# Editing a minibinder against the quinol monooxygenase YgiN

Target, YgiN from Paraburkholderia: MKFTVLAAASFAAVALFSNAASAAQSETLAADPVYAVVHVDIEPPKVPDALPALRAFEAQAKQDPAVASIDILQQTGAENHFTLVEVLKSKAAYDAFVSRPYVRTLRETLQPILGGPFDERLHHVMP

Starting binder, 94 residues: MSLLERGDEILAWVERALRERRERRGGGGDDDDDDARALAAAEEVVARAAARASEEESRSSEEEDRARDVFNRAHDEVADLWASLFPDDYRRRR

A model of the two together, with the target as the first chain:
Amino acid sequence: MKFTVLAAASFAAVALFSNAASAAQSETLAADPVYAVVHVDIEPPKVPDALPALRAFEAQAKQDPAVASIDILQQTGAENHFTLVEVLKSKAAYDAFVSRPYVRTLRETLQPILGGPFDERLHHVMP
Amino acid sequence: MSLLERGDEILAWVERALRERRERRGGGGDDDDDDARALAAAEEVVARAAARASEEESRSSEEEDRARDVFNRAHDEVADLWASLFPDDYRRRR
Repeated sequence: MKFTVLAAASFAAVALFSNAASAAQSETLAADPVYAVVHVDIEPPKVPDALPALRAFEAQAKQDPAVASIDILQQTGAENHFTLVEVLKSKAAYDAFVSRPYVRTLRETLQPILGGPFDERLHHVMP
Repeated sequence: MSLLERGDEILAWVERALRERRERRGGGGDDDDDDARALAAAEEVVARAAARASEEESRSSEEEDRARDVFNRAHDEVADLWASLFPDDYRRRR
């Protein structure tokens, strides 16, 4: 994570703000969120079977300290397509998250009803 | 998920999809040969990705990102393979 611009933006002309800003920048520089965007293609007749697993996963992810937020989106007009927008607090948090038993449980539960393999792509917020 | 797990998931999906296609058509000799070729081609795609990702594996974040991209491309390559081999199958587009 690179926040070097933040330190440079704190000039001497506002020394009191610079000291407080430096402390706040230090806290901010400890995090660089990772957006894991996962497309989940469920075979259309199996969508009812997938919903309990997705809901259970969502509930556990909302309690997971590695997860800043999660949204499970169901595509309008194609209800068997879901997009999981998973925001992890950092790359280290992402690495911990993917090792969670409940994350593995979701993937194992959905595997027999997938219409295609999971498609997970990682992102950072555009500067 | 680990990159090896990604490869396993891709192949598990292919194997199940082929099994379901076979059940729908009732089985048969020529179709079983097509299934064997499809599985072998997908296995080769994943094996190439694993070998290439192993060459990229390191402690730097840039090398890890490139290894991850290798498997993103393997996912797309398997999807394209499936569409090429089974143009009447809507699994990828449902």

The site centred on the target's loop from P112 to P117 and the strand after it. In the binder's first helix, W13 lay along target L114 to P117, while E9 and R16 formed salt bridges with target R107 and E43. The third helix met target P117 to L122, and the tail reached P44 and H81.

All structures and outcomes here were computed, not measured. Each variant was made from the best design up to that point, called the parent sequence.

## E9K

Per the model, E9K probably impaired recognition of the target severely. Binder E9 had paired with target R107 and rested against F118. Lysine may have turned that attraction into repulsion, but the variant could not be placed reliably, leaving the cause uncertain.

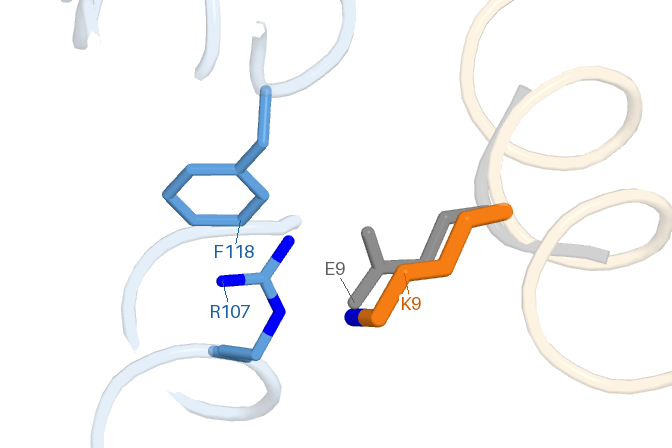
E9K near target R107 and F118, with the old side chain gray, the new one orange and target residues blue. In every panel, a dashed line is a polar contact in that particular model; some don't hold up in repeat predictions, and the text doesn't count them.

## I10M+S61P

According to the prediction, I10M+S61P bound better than the parent sequence, and it was carried forward. Binder residue 10 leaned on target P117 before and after, while residue 61 made no lasting contact. Flexible methionine may fit the proline ring better, but neither edit was tested alone.

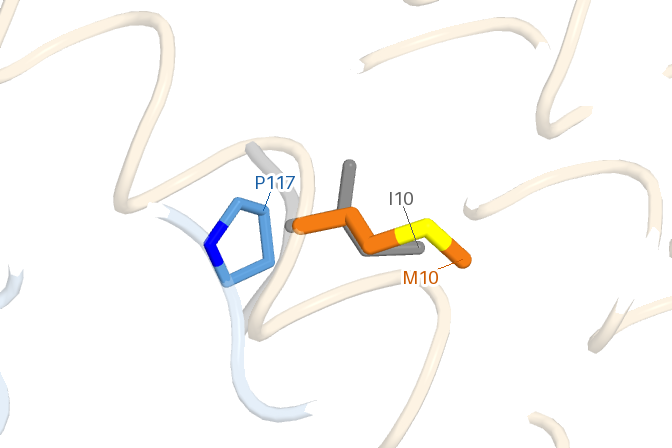
I10M beside target P117.

## R6H+A12H

The computed verdict on R6H+A12H was detrimental. The histidines settled against target E120 and Q111, which the old residues had only grazed, but binder M1 lost its backbone hydrogen bond to target Y94. The closer packing may have disturbed the binder's N-terminus.

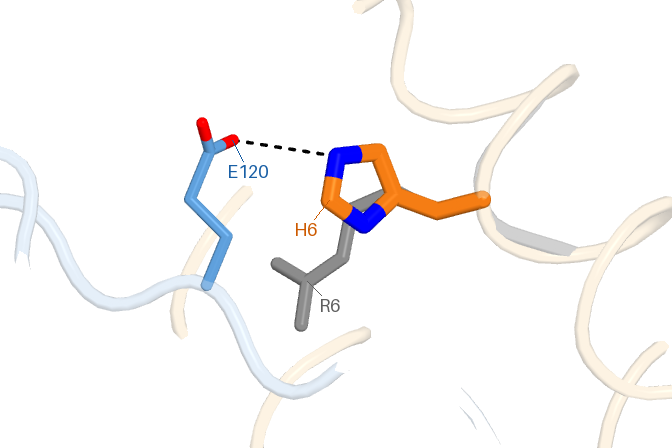
R6H beside target E120.

## E20Q+R91Q

In the model, E20Q+R91Q probably left recognition intact. Glutamine removed a negative charge near target E43, while binder residue 91 lost contact with target G115. Either the effects cancelled or both were minor.

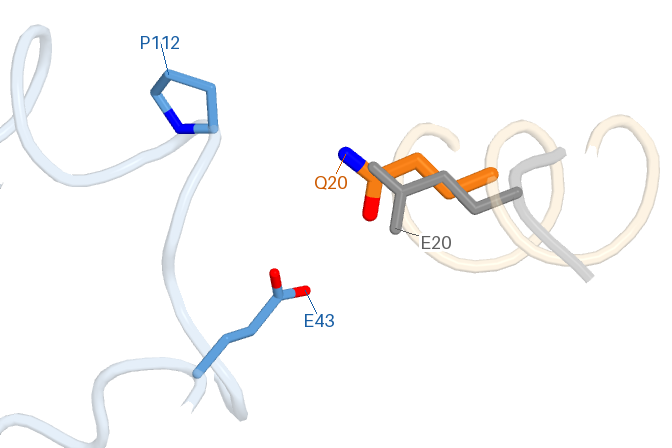
E20Q near target E43 and P112.

## R94Q

The R94Q variant was predicted to bind better and became the parent sequence. Binder R94 had only brushed target H81, whereas Q94 made backbone hydrogen bonds with N80 and H81. Since these involved backbone, the gain may reflect how the tail settled more than the amide side chain itself.

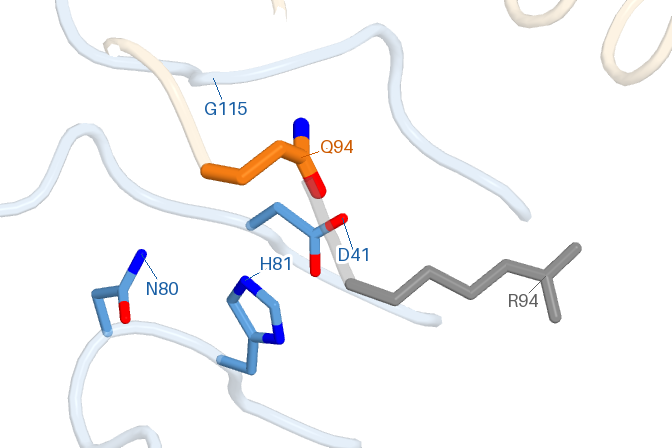
R94Q with target D41, N80, H81 and G115.

## R16N

R16N was modelled as inconsequential. Binder R16 had bridged to target E43 and hydrogen-bonded to the backbone of Q111, P112 and L114. The shorter asparagine kept only the P112 bond, and binder M10 left P117. New bonds from binder R93 to target N80 and L114 may have compensated.

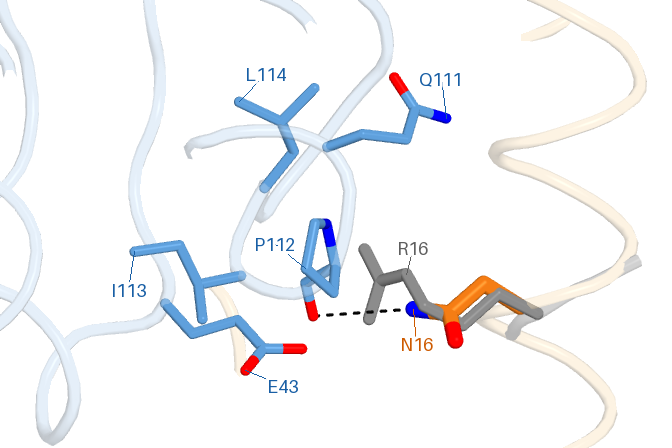
R16N with target E43 and Q111 to L114.

## M1I+A79V

Per the model, M1I+A79V probably enhanced recognition, and both edits joined the parent sequence. Binder I1 kept methionine's contacts with target Y94 and R107, adding packing against V98 and a backbone hydrogen bond to E120. Binder V79 just reached target P117, which alanine had not steadily touched. Both branched, nonpolar side chains plausibly suited these greasy spots, though their contributions were not separated.

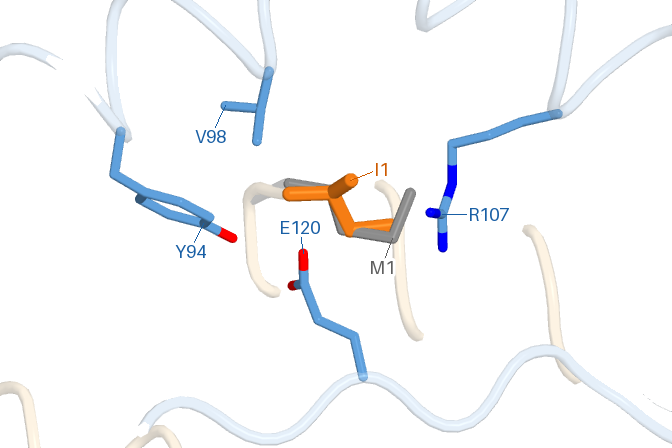
M1I among target Y94, V98, R107 and E120.

## R16T+E20Q

The R16T+E20Q variant was predicted to bind no differently from the parent sequence. Threonine traded arginine's network for a hydrogen bond to target Q111, while binder Q20, no longer repelling E43, bonded to the P112 backbone. Again, the arginine appeared replaceable when other polar contacts formed.

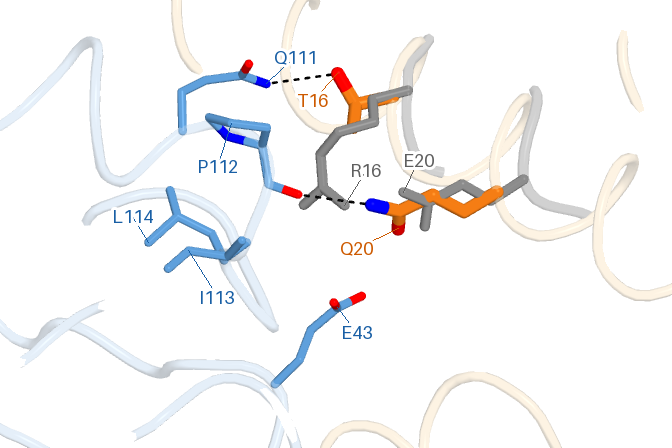
R16T+E20Q with target E43 and Q111 to L114.

## E20Q+D30E

The computed effect of E20Q+D30E was negligible. Binder Q20 only skimmed target E43 and P112, and residue 30 stayed clear of the target. The like charges of binder E20 and target E43 apparently cost little.

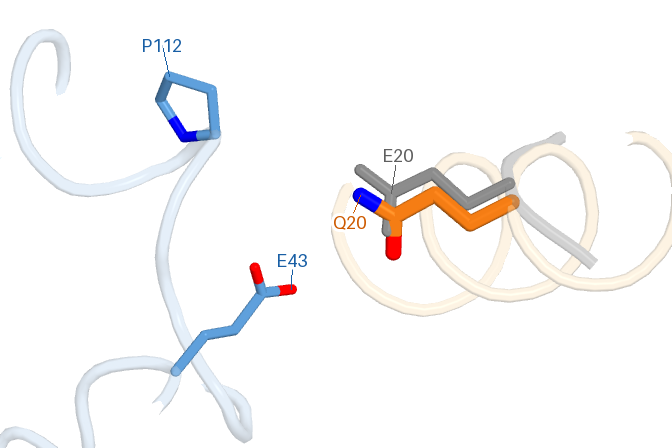
E20Q beside target E43 and P112.

## E5F+R91E

In the model, E5F+R91E probably preserved recognition. Phenylalanine gave up binder E5's salt bridge with target R104 and found no replacement. Binder residue 91 had no stable contact by now, which may explain why reversing its charge was tolerated.

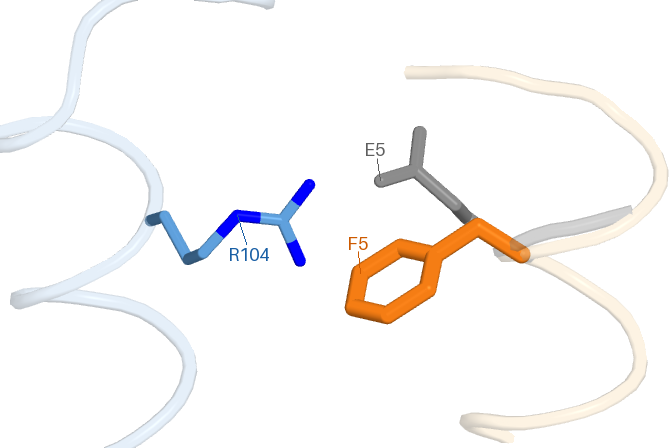
E5F near target R104.

## E20L+V79A

The E20L+V79A variant was predicted to bind worse than the parent sequence. Neither new residue held a target contact, binder I1 left target V98, and binder R16 and R93 both lost their salt bridges to E43. Leucine may have unsettled this polar patch, or valine's light touch on P117 may have mattered.

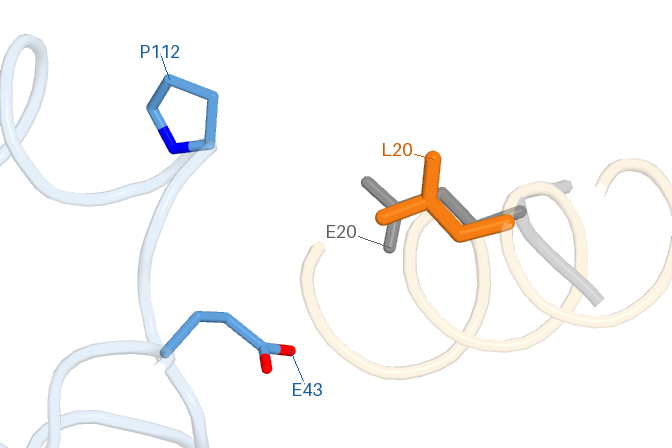
E20L near target E43 and P112.

## W13Y+V79Y

The computed verdict on W13Y+V79Y was unfavorable. Binder Y13 still covered target L114 to P117, but its hydrogen bond went to the backbone of G115 instead of L114. Binder Y79 gained a bond to target D41 and lay against G116 and P117. Tryptophan may fit this loop better, or a second large ring may have crowded it.

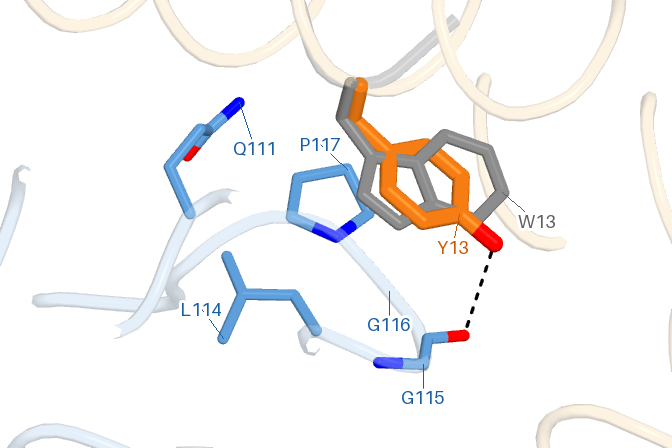
W13Y with target Q111 and L114 to P117.

## A12T+Q94R

Per the model, A12T+Q94R probably left recognition unchanged. Binder T12 sat closer against target Q111 than alanine had. The restored R94 retained the backbone bonds to N80 and H81 and added a salt bridge to D41, so those backbone bonds did not require glutamine.

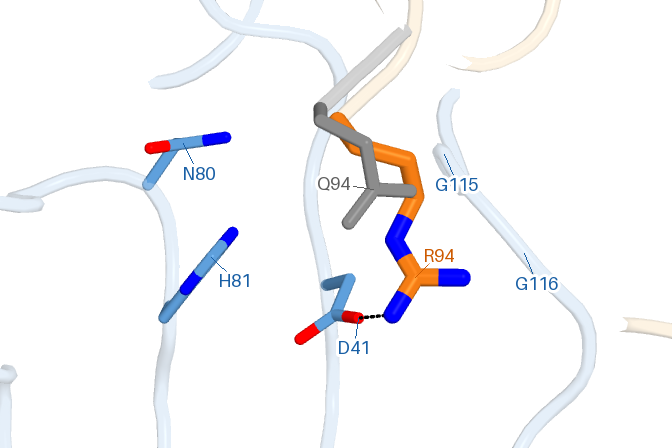
Q94R with target D41, N80, H81, G115 and G116.

## E5L+R93V

The E5L+R93V variant was predicted to bind about as well as the parent sequence. Binder L5 rested against target R104 instead of pairing with its charge. Binder V93 lost arginine's bridge to E43 but stayed on G115 and made backbone bonds with N80 and H81, which may have offset the loss.

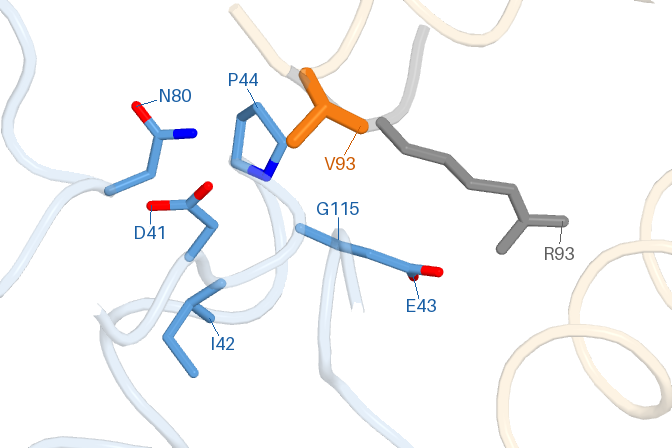
R93V with target D41 to P44, N80 and G115.

## E9K+E64K

E9K+E64K was modelled as inconsequential. Binder K9 exchanged the salt bridge with target R107 for one with E108, while lying against R107 and keeping its backbone bond to Q111. Binder K64 lost glutamate's bridge to target K91. Charge repulsion alone therefore could not explain the earlier E9K result. The changed parent sequence, or E64K, may have allowed lysine to settle.

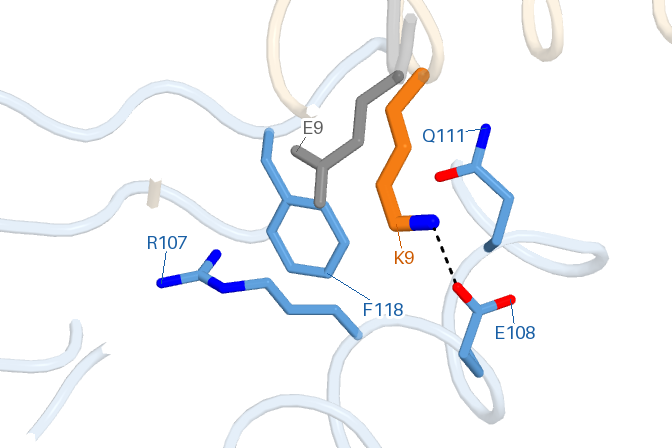
E9K with target R107, E108, Q111 and F118.

## E5F

In the model, E5F alone probably left recognition intact. The salt bridge to target R104 disappeared, as did binder I1's contact with V98, suggesting that neither was essential.

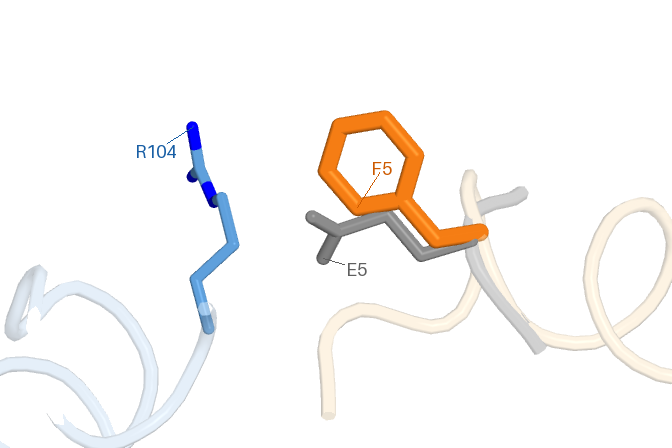
E5F beside target R104.

## E9D+W13N

The E9D+W13N variant was predicted to bind far worse than the parent sequence. Binder D9 kept the bridge to target R107 and still bonded with Q111. Binder N13 touched G116 and P117 and bonded to the G116 backbone, but abandoned L114 and G115. Losing tryptophan's broad ring was the likelier cause, although neither edit was isolated.

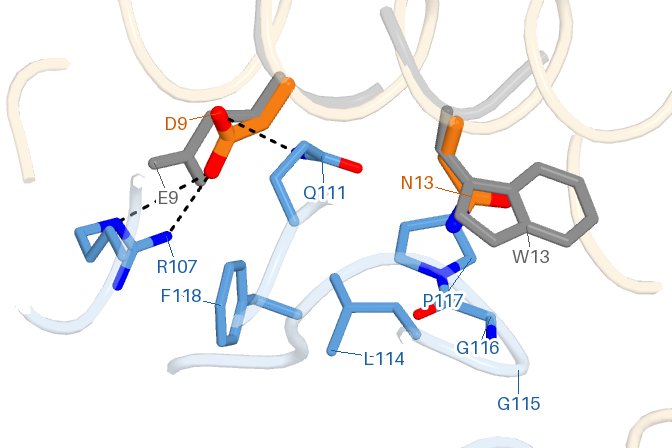
E9D+W13N with target R107, Q111 and L114 to F118.

## E20Q+R92E

The computed effect of E20Q+R92E was negligible. Glutamine again removed the like charge near target E43, and binder residue 92 only grazed P44 with either charge, probably too lightly to matter.

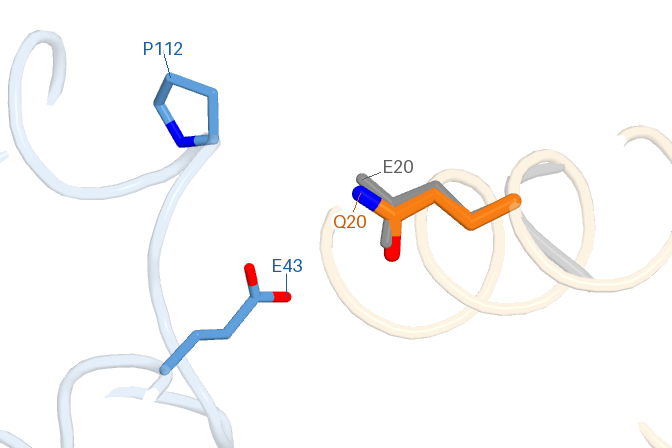
E20Q next to target E43 and P112.

## The best design

The best design carried M1I+I10M+S61P+A79V+R94Q. It was predicted to bind far better than the start, with a confidently modelled interface.

Final sequence: ISLLERGDEMLAWVERALRERRERRGGGGDDDDDDARALAAAEEVVARAAARASEEESRSPEEEDRARDVFNRAHDEVVDLWASLFPDDYRRRQ

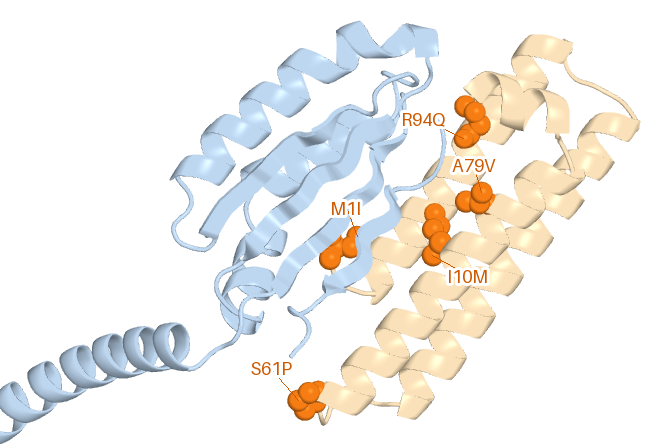
The whole final complex, with the target pale blue, the binder pale orange and side chains that differ from the start as orange spheres.

## What this target wants from a binder

The predictions favor covering the target's L114 to P117 loop, where two glycines leave backbone accessible to a broad ring that can also donate a hydrogen bond. Keep tryptophan at binder position 13, since both variants replacing it fared worse, albeit alongside other edits. They also favor nonpolar support around target P117 from M10 and V79, isoleucine at position 1 near V98 and R107, and a tail whose backbone can bond with N80 and H81. Binder N72, H75 and D76 met the target's P117 to R121 stretch but were never varied.

Individual salt bridges from binder positions 5, 16, 64 and 93 seemed dispensable, and removing the charge at 20 brought no predicted gain. Glutamate was the safer choice at 9, where lysine's effect depended on context. The predictions argue against a small polar residue at 13, paired tyrosines at 13 and 79, paired histidines at 6 and 12, and leucine at 20 combined with alanine at 79.